# Fitting a minibinder to an amidase domain

A tryptophan sits in a loop of our target, an N-acetylmuramoyl-L-alanine amidase domain-containing protein, offering a broad aromatic ring for a partner to lean on. Around it lie more aromatic side chains, histidines and lysines. Our partner for this site is a helical minibinder of 92 residues. All structures and binding effects here are computed, and none has been measured.

Target sequence: MNPKFITVHCSATRPKHNFSVDALRDLHVNKNGWSDIWYHFYITADGAVNLCRPLTRKGAHVKGHNTDNIGICLEGGLNNDTGKPDDTYNHNQRAALKALVKKLQTEHGISQENVKGHRDWYGDANGDGVIDRHDWLKACPCFDVKKEIARW

Starting binder: SNLARDAVSRASPILRRVMEEVLRELGMTLDEFARVIDESDDPMELEQLLARLYFAVKDASSRLSRSEKREFERIMRALGKIVERLEEELNQ

Here is the predicted structure of the unmutated complex.
């Protein structure tokens, strides 16, 4: 893998459910039957940065951009009470994300414009905001990554 | 393609009813769910959709026998393989 991009995703879970790295691995590998977790990094609600898929391997998180794209997943993205898309990320998670992204940018020469949220890869495939099942998918990672990194 | 539709159609009556109920809480029918799995070209939409189904059915698992829980795990694996194959095709 020759990284040129960083993409930020969310687990699309409620933080109160405590979706651990072990639970993520169990879901992807044991339940879905995949060879490995689809992301390179998973940042849990306590701000811990968990290395998942090694950077020598391509990810499985962005159509057509898995050989040059580092995948970072944040635990959360759904409101604890409503289950709808929400900026659930606490200060520990935001600090961990900033430190990780800046480190990866320096190590791989990744420019600021190539740090994106999942939703920044897909233009409006919409034609239809009619079916609400897409609300949380269109919102991933449920905050504006480009706006966030501009403040760094 | 109807691979996801075929996989979910194998669910026994109680498991099928549970899946239909949890998907309705997510705002979709079982037919709509299967269609998204069969037709979407967004791997992360599919990953998150599988995760939501899995956890919702797990939360309702007291309504399922041990055999029906095993059946659900087989359906999840079948759906996961469909999604994994799509990801491989999109990255050729």
């Amino acid at each position: 893998m020759n990284p040129k991009f960083i993409t930020v995703h969310c687990s699309a879970t409620r933080p109160k459910h405590n979706f651990s790295v072990d639970a993520l691995r169990d879901l992807h590998v044991n339940k879905n039957g995949w060879s490995d977790i689809w992301y390179h990094f998973y940042i849990t609600a306590d701000g811990a940065v968990n290395l998942c898929r090694p950077l020598t391997r391509k990810g499985a998180h962005v159509k057509g951009h898995n050989t040059d794209n580092i995948g970072i997943c944040l635990e959360g993205g759904l409101n604890n009470d409503t289950g709808k898309p929400d900026d659930t990320y606490n200060h520990n998670q935001r600090a961990a994300l900033k430190a990780l992204v800046k480190k990866l940018q320096t190590e791989h020469g990744i420019s600021q414009e190539n740090v994106k949220g999942h939703r920044d890869w897909y233009g409006d495939a919409n034609g239809d905001g009619v079916i609400d099942r897409h609300d949380w998918l269109k919102a991933c990672p449920c905050f504006d990554v480009k706006k966030e990194i501009a403040r760094w | 393609s109807n691979l996801a539709r075929d996989a979910v159609s194998r669910a026994s009556p109680i498991l099928r009813r549970v899946m239909e109920e949890v998907l309705r809480e997510l705002g979709m029918t079982l037919d709509e769910f299967a269609r998204v799995i069969d037709e979407s070209d967004d791997p992360m939409e599919l990953e998150q959709l599988l995760a939501r189904l899995y956890f919702a059915v797990k939360d309702a698992s007291s309504r399922l026998s041990r055999s029906e829980k095993r059946e659900f795990e087989r359906i999840m694996r079948a759906l996961g393989k469909i999604v994994e194959r799509l990801e491989e095709e999109l990255n050729q």

Each variant is built on the baseline, the best design so far, and compared with it. Mutations are always in the binder.

## F55→Q

F55, on the binder's fourth helix, rests against the target's F19. Swapping it for glutamine is predicted to diminish binding sharply, and no reliable bound structure emerges. A flexible, polar side chain may be a poor substitute at this greasy contact.

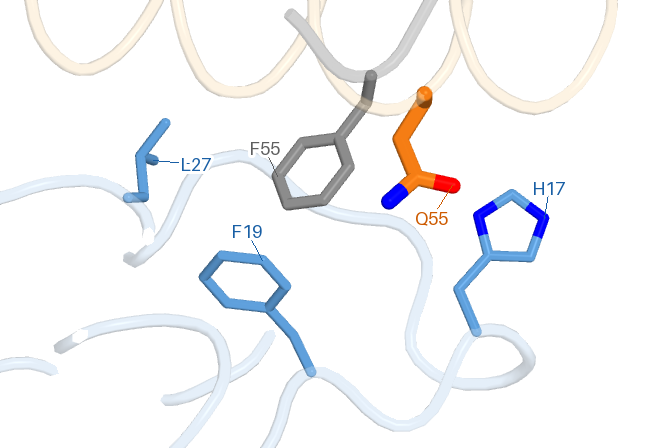
F55→Q near target H17, F19 and L27, with the old side chain gray, the new one orange and target residues blue. Only one of the repeated predictions is pictured each time, with dashes for its possible hydrogen bonds; the text goes by what most predictions agree on, which may be fewer bonds.

## P43→I, Q48→E and L50→G

All three lie in helix 4. P43 contacts the target's W38 and K63, while L50 grazes its N32 and W34. Q48 hydrogen bonds to the backbone of target C10, beside A12 and W136.

Predicted binding falls steeply, leaving the binder's placement uncertain. Glutamate lacks glutamine's hydrogen bond donor and glycine tends to loosen helices, so there is more than one suspect.

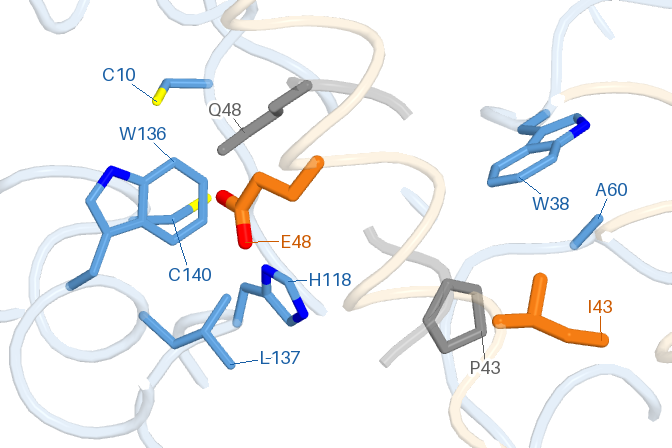
Q48→E and P43→I among target C10, W38, A60 and W136.

## Q48→A, R52→K and E84→S

Next to Q48 and its backbone hydrogen bond, R52 lies along the target's L78 and W136. E84, in helix 5, touches target W34.

This trio is also predicted to diminish binding greatly, with no dependable complex. Alanine cannot make Q48's bond, and the other two replacements probably cover less of the tryptophans.

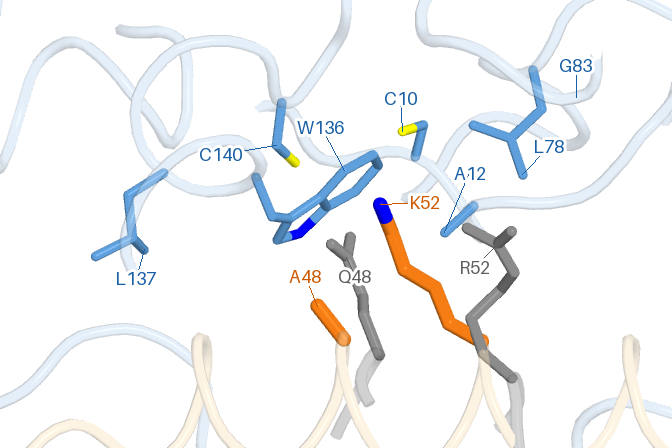
Q48→A and R52→K beside target C10, A12, L78 and W136.

## M44→N, R77→N and N91→H

M44 nestles among the target's H9, Y39, H61 and H118. In helix 5, R77 hydrogen bonds to the backbone of target N30, and N91 to target N66 and the G64 backbone.

The result is a large predicted loss of binding and an unresolved interface. Short, polar asparagine seems ill suited to methionine's ring-lined pocket, although the other mutations could matter too.

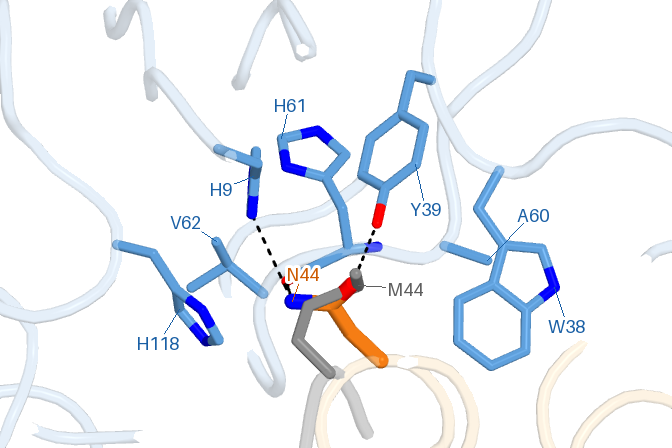
M44→N surrounded by target H9, Y39, H61 and H118.

## M28→Q

M28 sits in a binder loop and has no lasting contact with the target. Glutamine here is predicted to diminish binding severely, and the binder finds no convincing position. The contacts don't explain this, but the methionine may support the binder's own fold.

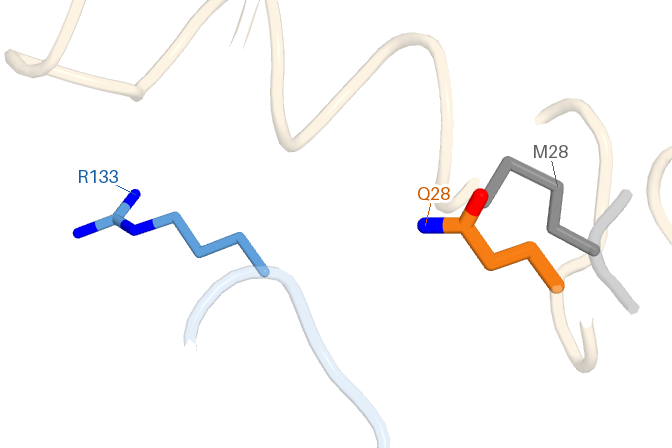
M28→Q with target R133.

## M76→Q

M76, in helix 5, only brushes the target's K31 and N32. Glutamine is predicted to boost binding, and this variant becomes the baseline.

Q76 settles against K31 and hydrogen bonds to N32, so an amide appears to suit this polar edge. The gain comes even though binder D42 loses its bond to target H118 and binder R52 leaves target L78.

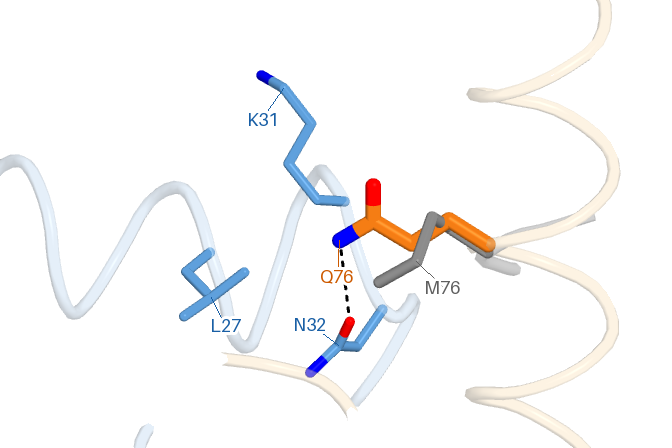
M76→Q next to target L27, K31 and N32.

## D42→N, E45→D and L50→E

D42, in the loop before helix 4, hydrogen bonds to the target's Y122. E45 forms a salt bridge with target R133 and touches L137, while L50 skims target N32 and W34.

Together, the mutations are predicted to diminish binding heavily, with no trustworthy arrangement of the chains. Placing a charge at the hydrophobic position 50 is one plausible cause.

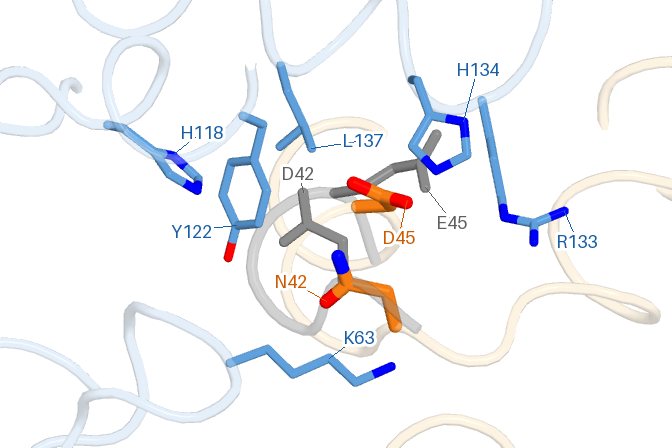
E45→D and D42→N near target H118, Y122, R133 and L137.

## A51→S, R77→K and G80→H

A51 lightly touches the target's L27, and R77 bonds to the backbone of target N30. G80, in helix 5, hydrogen bonds to target W34 through its own backbone.

Computed binding drops a long way, and the docking is uncertain. Histidine might crowd W34, though this variant cannot separate the three effects.

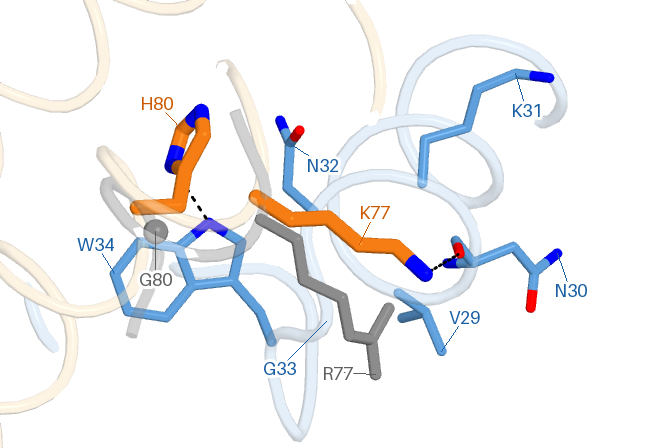
R77→K and G80→H facing target N30, N32, G33 and W34.

## G80→L

Here the glycine whose backbone meets target W34 changes alone. Leucine is predicted to diminish binding drastically, yielding no credible complex. Having no side chain probably lets G80 bring the helix close to the tryptophan, and leucine would get in the way.

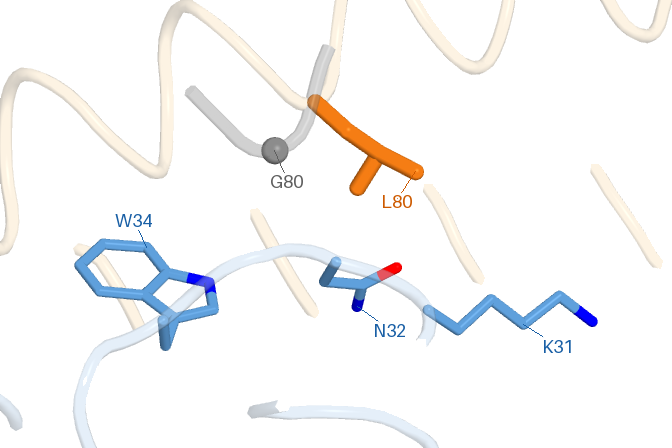
G80→L beside target K31, N32 and W34.

## E32→R, D41→A and G80→V

E32, in helix 3, has no regular target partner, while the loop residue D41 forms salt bridges with target K63 and R133. G80 again starts with its backbone bond to target W34.

Another large decline in predicted binding follows, without a well-defined interface. Valine fits the crowding explanation, but removing D41's charge may contribute.

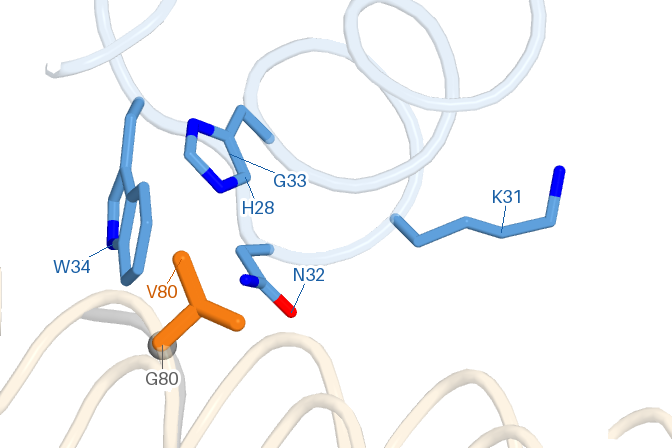
G80→V, with the variant overlaid on the earlier design's pose, near target H28, N32 and W34.

## D42→F, E47→D and Q48→S

D42 bonds to the target's Y122, and Q48 to its C10 backbone. E47, in helix 4, hydrogen bonds to target H28 and Y39 while lying against W34 and W38.

The combination is predicted to diminish binding substantially. F42 touches target K63 and Y122 but cannot hydrogen bond, and D47 keeps its bonds to H28 and Y39. S48 loses the C10 bond and hardly reaches target A12 and W136. The losses at 42 and 48 look like the likelier causes.

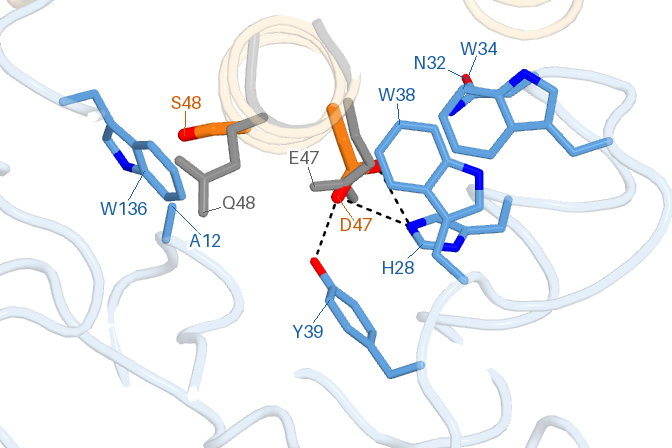
E47→D and Q48→S among target A12, H28, W34, Y39 and W136.

## E87→N

E87, in helix 5, leans on the target's W38 and A60. Asparagine is predicted to leave binding essentially unchanged, so the baseline stands. N87 keeps the W38 contact and hydrogen bonds to the A60 backbone, suggesting that the negative charge is dispensable.

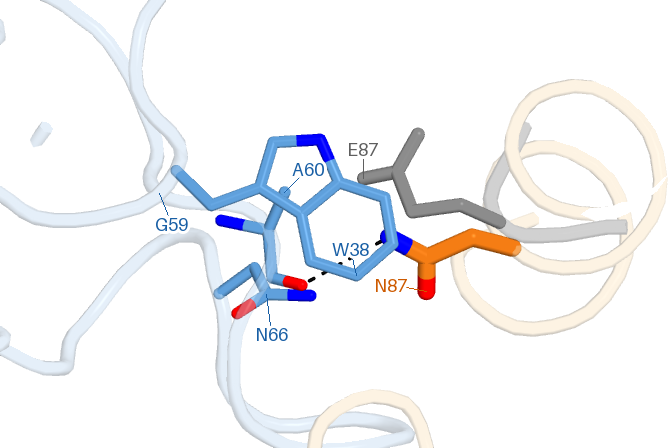
E87→N beside target W38 and A60.

## P43→Y

In this baseline, P43 touches the target's W38 at the start of helix 4. Tyrosine makes little difference to predicted binding and is not kept.

Y43 still meets W38, reaches target A60, and hydrogen bonds to target N66 and the K63 backbone. There seems to be room for a ring, but the added contacts bring no clear advantage.

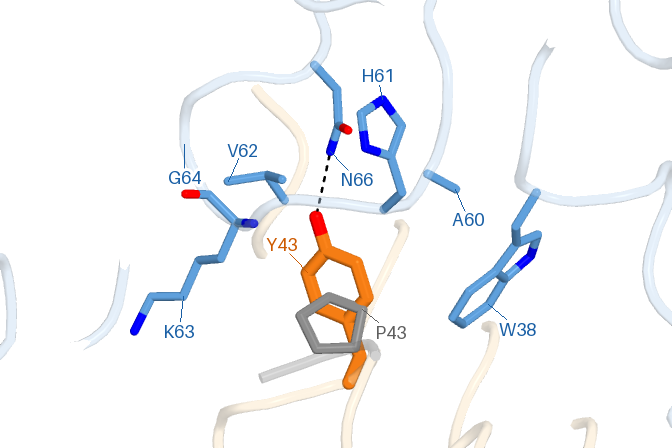
P43→Y near target W38, A60, K63 and N66.

## E45→A, F55→V and E87→N

E45 pairs with the target's R133 and touches its L137. F55 rests on target T13 and F19, and E87 on target W38 and A60.

These mutations are predicted to boost binding, and all three enter the baseline. A45 makes only glancing contacts, V55 has no persistent partner, and N87 stays against W38 and A60. Elsewhere, binder V36 and E39 meet target V130, and binder S40 hydrogen bonds to target D128.

A smaller residue at 45 may let this region draw closer, though neither E45→A nor F55→V is tested alone. The F19 contact is evidently expendable here, so the earlier trouble with F55→Q may reflect glutamine's polarity more than the missing ring.

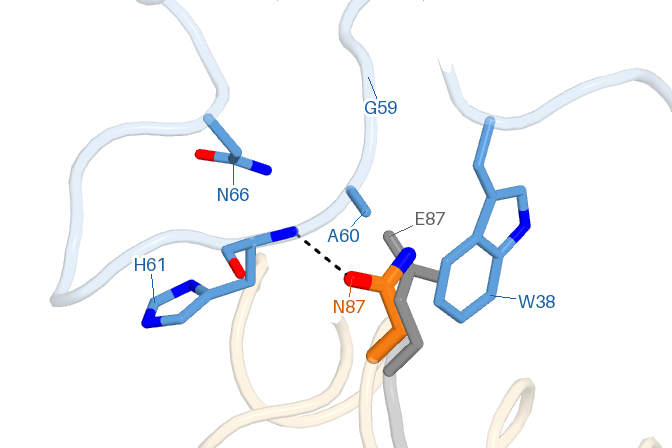
E87→N with target W38, A60 and N66.

## E47→S

E47 hydrogen bonds to the target's H28 and Y39 and lies against its W34 and W38. With serine, predicted binding holds about level, and the baseline keeps glutamate. S47 loses the hydrogen bonds but still touches the tryptophans, so those bonds may be worth less than they look.

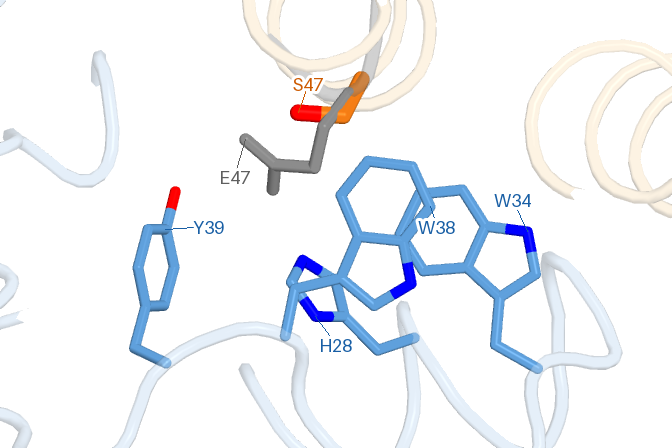
E47→S among target H28, W34, W38 and Y39.

## A51→T, K58→Q and Q76→M

In helix 4, A51 grazes the target's L27 and K58 has no consistent partner. Q76 touches target K31 and bonds to N32.

The variant is predicted to bind about as well as the baseline and is not adopted. M76 gives up the N32 bond, and Q58 remains unengaged. However, T51 presses against L27 and binder D59 gains a bond to target H17, which may offset the loss.

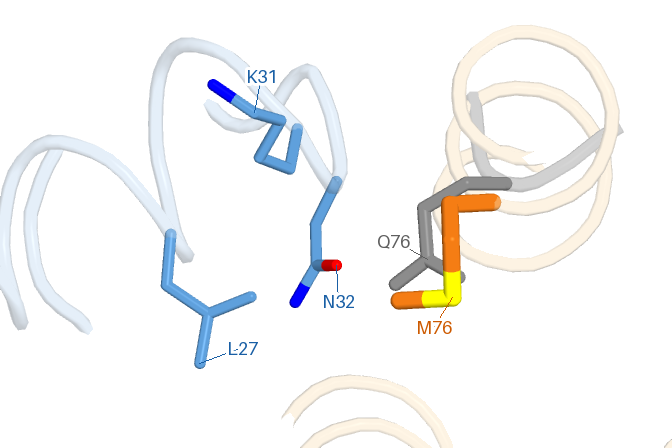
Q76→M beside target L27, K31 and N32.

## Q76→M, E84→Q and L90→Q

Along helix 5, Q76 bonds to the target's N32, E84 lies against its W34, and L90 makes no sustained contact. This set is predicted to diminish binding markedly.

M76 again loses its bond, while Q84 keeps W34 and Q90 reaches target K63. Farther away, binder L26 parts from target W136 and binder E39 from target V130, which may signal a shifted binder. Since the previous variant tolerates M76, that mutation is unlikely to be the whole explanation.

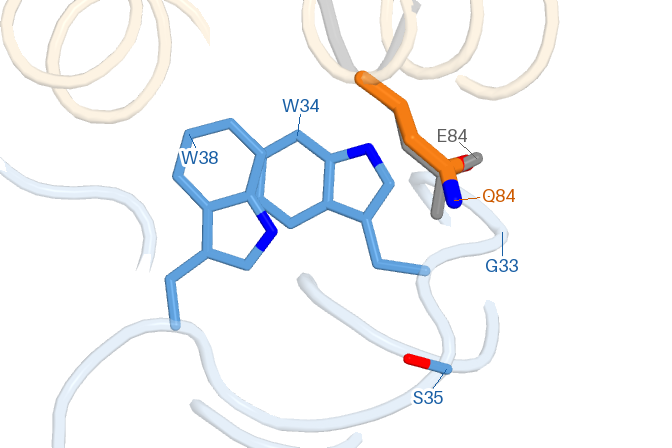
E84→Q near target G33, W34, S35 and W38.

## M44→T, E47→Y and N87→A

M44 fills the space by target H9, W38, Y39 and A60. E47 bonds to target H28 and Y39, and N87 touches target W38 and A60.

Binding is predicted to diminish by a wide margin. T44 trades methionine's neighbors for target H61 and H118, Y47 loses the Y39 bond while spreading toward target L27, and A87 retains only W38. Binder contacts with target V130 and W136 also slip. An underfilled pocket at 44 or excess bulk at 47 could be responsible.

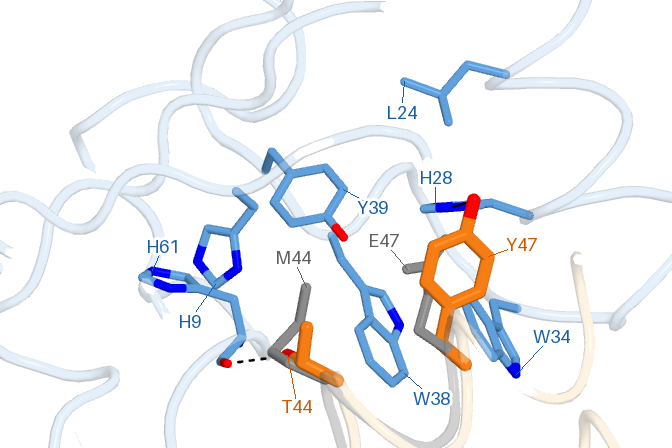
M44→T and E47→Y among target H9, H28, W38, Y39 and H61.

## The final design

The best design carries E45→A, F55→V, M76→Q and E87→N. It is predicted to bind far better than the starting binder, with a confidently modelled interface.

Final binder: SNLARDAVSRASPILRRVMEEVLRELGMTLDEFARVIDESDDPMALEQLLARLYVAVKDASSRLSRSEKREFERIQRALGKIVERLNEELNQ

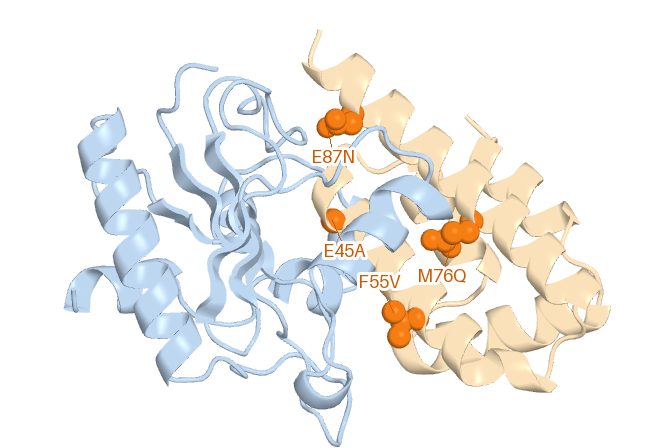
The final complex, with the target pale blue, the binder pale orange and the side chains that differ from the start as orange spheres.

## What this target wants

The predictions favor a close fit of binder helices 4 and 5 around target W34 and W38. Glycine at 80 allows a backbone approach to W34, with V83 and E84 alongside. On the polar rim, glutamine at 76 is favored for its bond to target N32.

Helix 4 appears to need a long hydrophobic side chain at 44 for the pocket by target H9 and Y39, and glutamine at 48 to reach the C10 backbone. Binder L26, L49 and R52 cover target W136, while D41 and D42 supply acidic partners for target K63 and Y122. Where these positions are tested, it is only in combination, so their individual importance is less certain.

There is some freedom: tyrosine at 43, serine at 47 and asparagine at 87 are each tolerated, and alanine at 45 works together with valine at 55 and asparagine at 87. The predictions argue most directly against bulk at 80 and against glutamine at 55 or 28, even though M28 starts with no lasting hold on the target.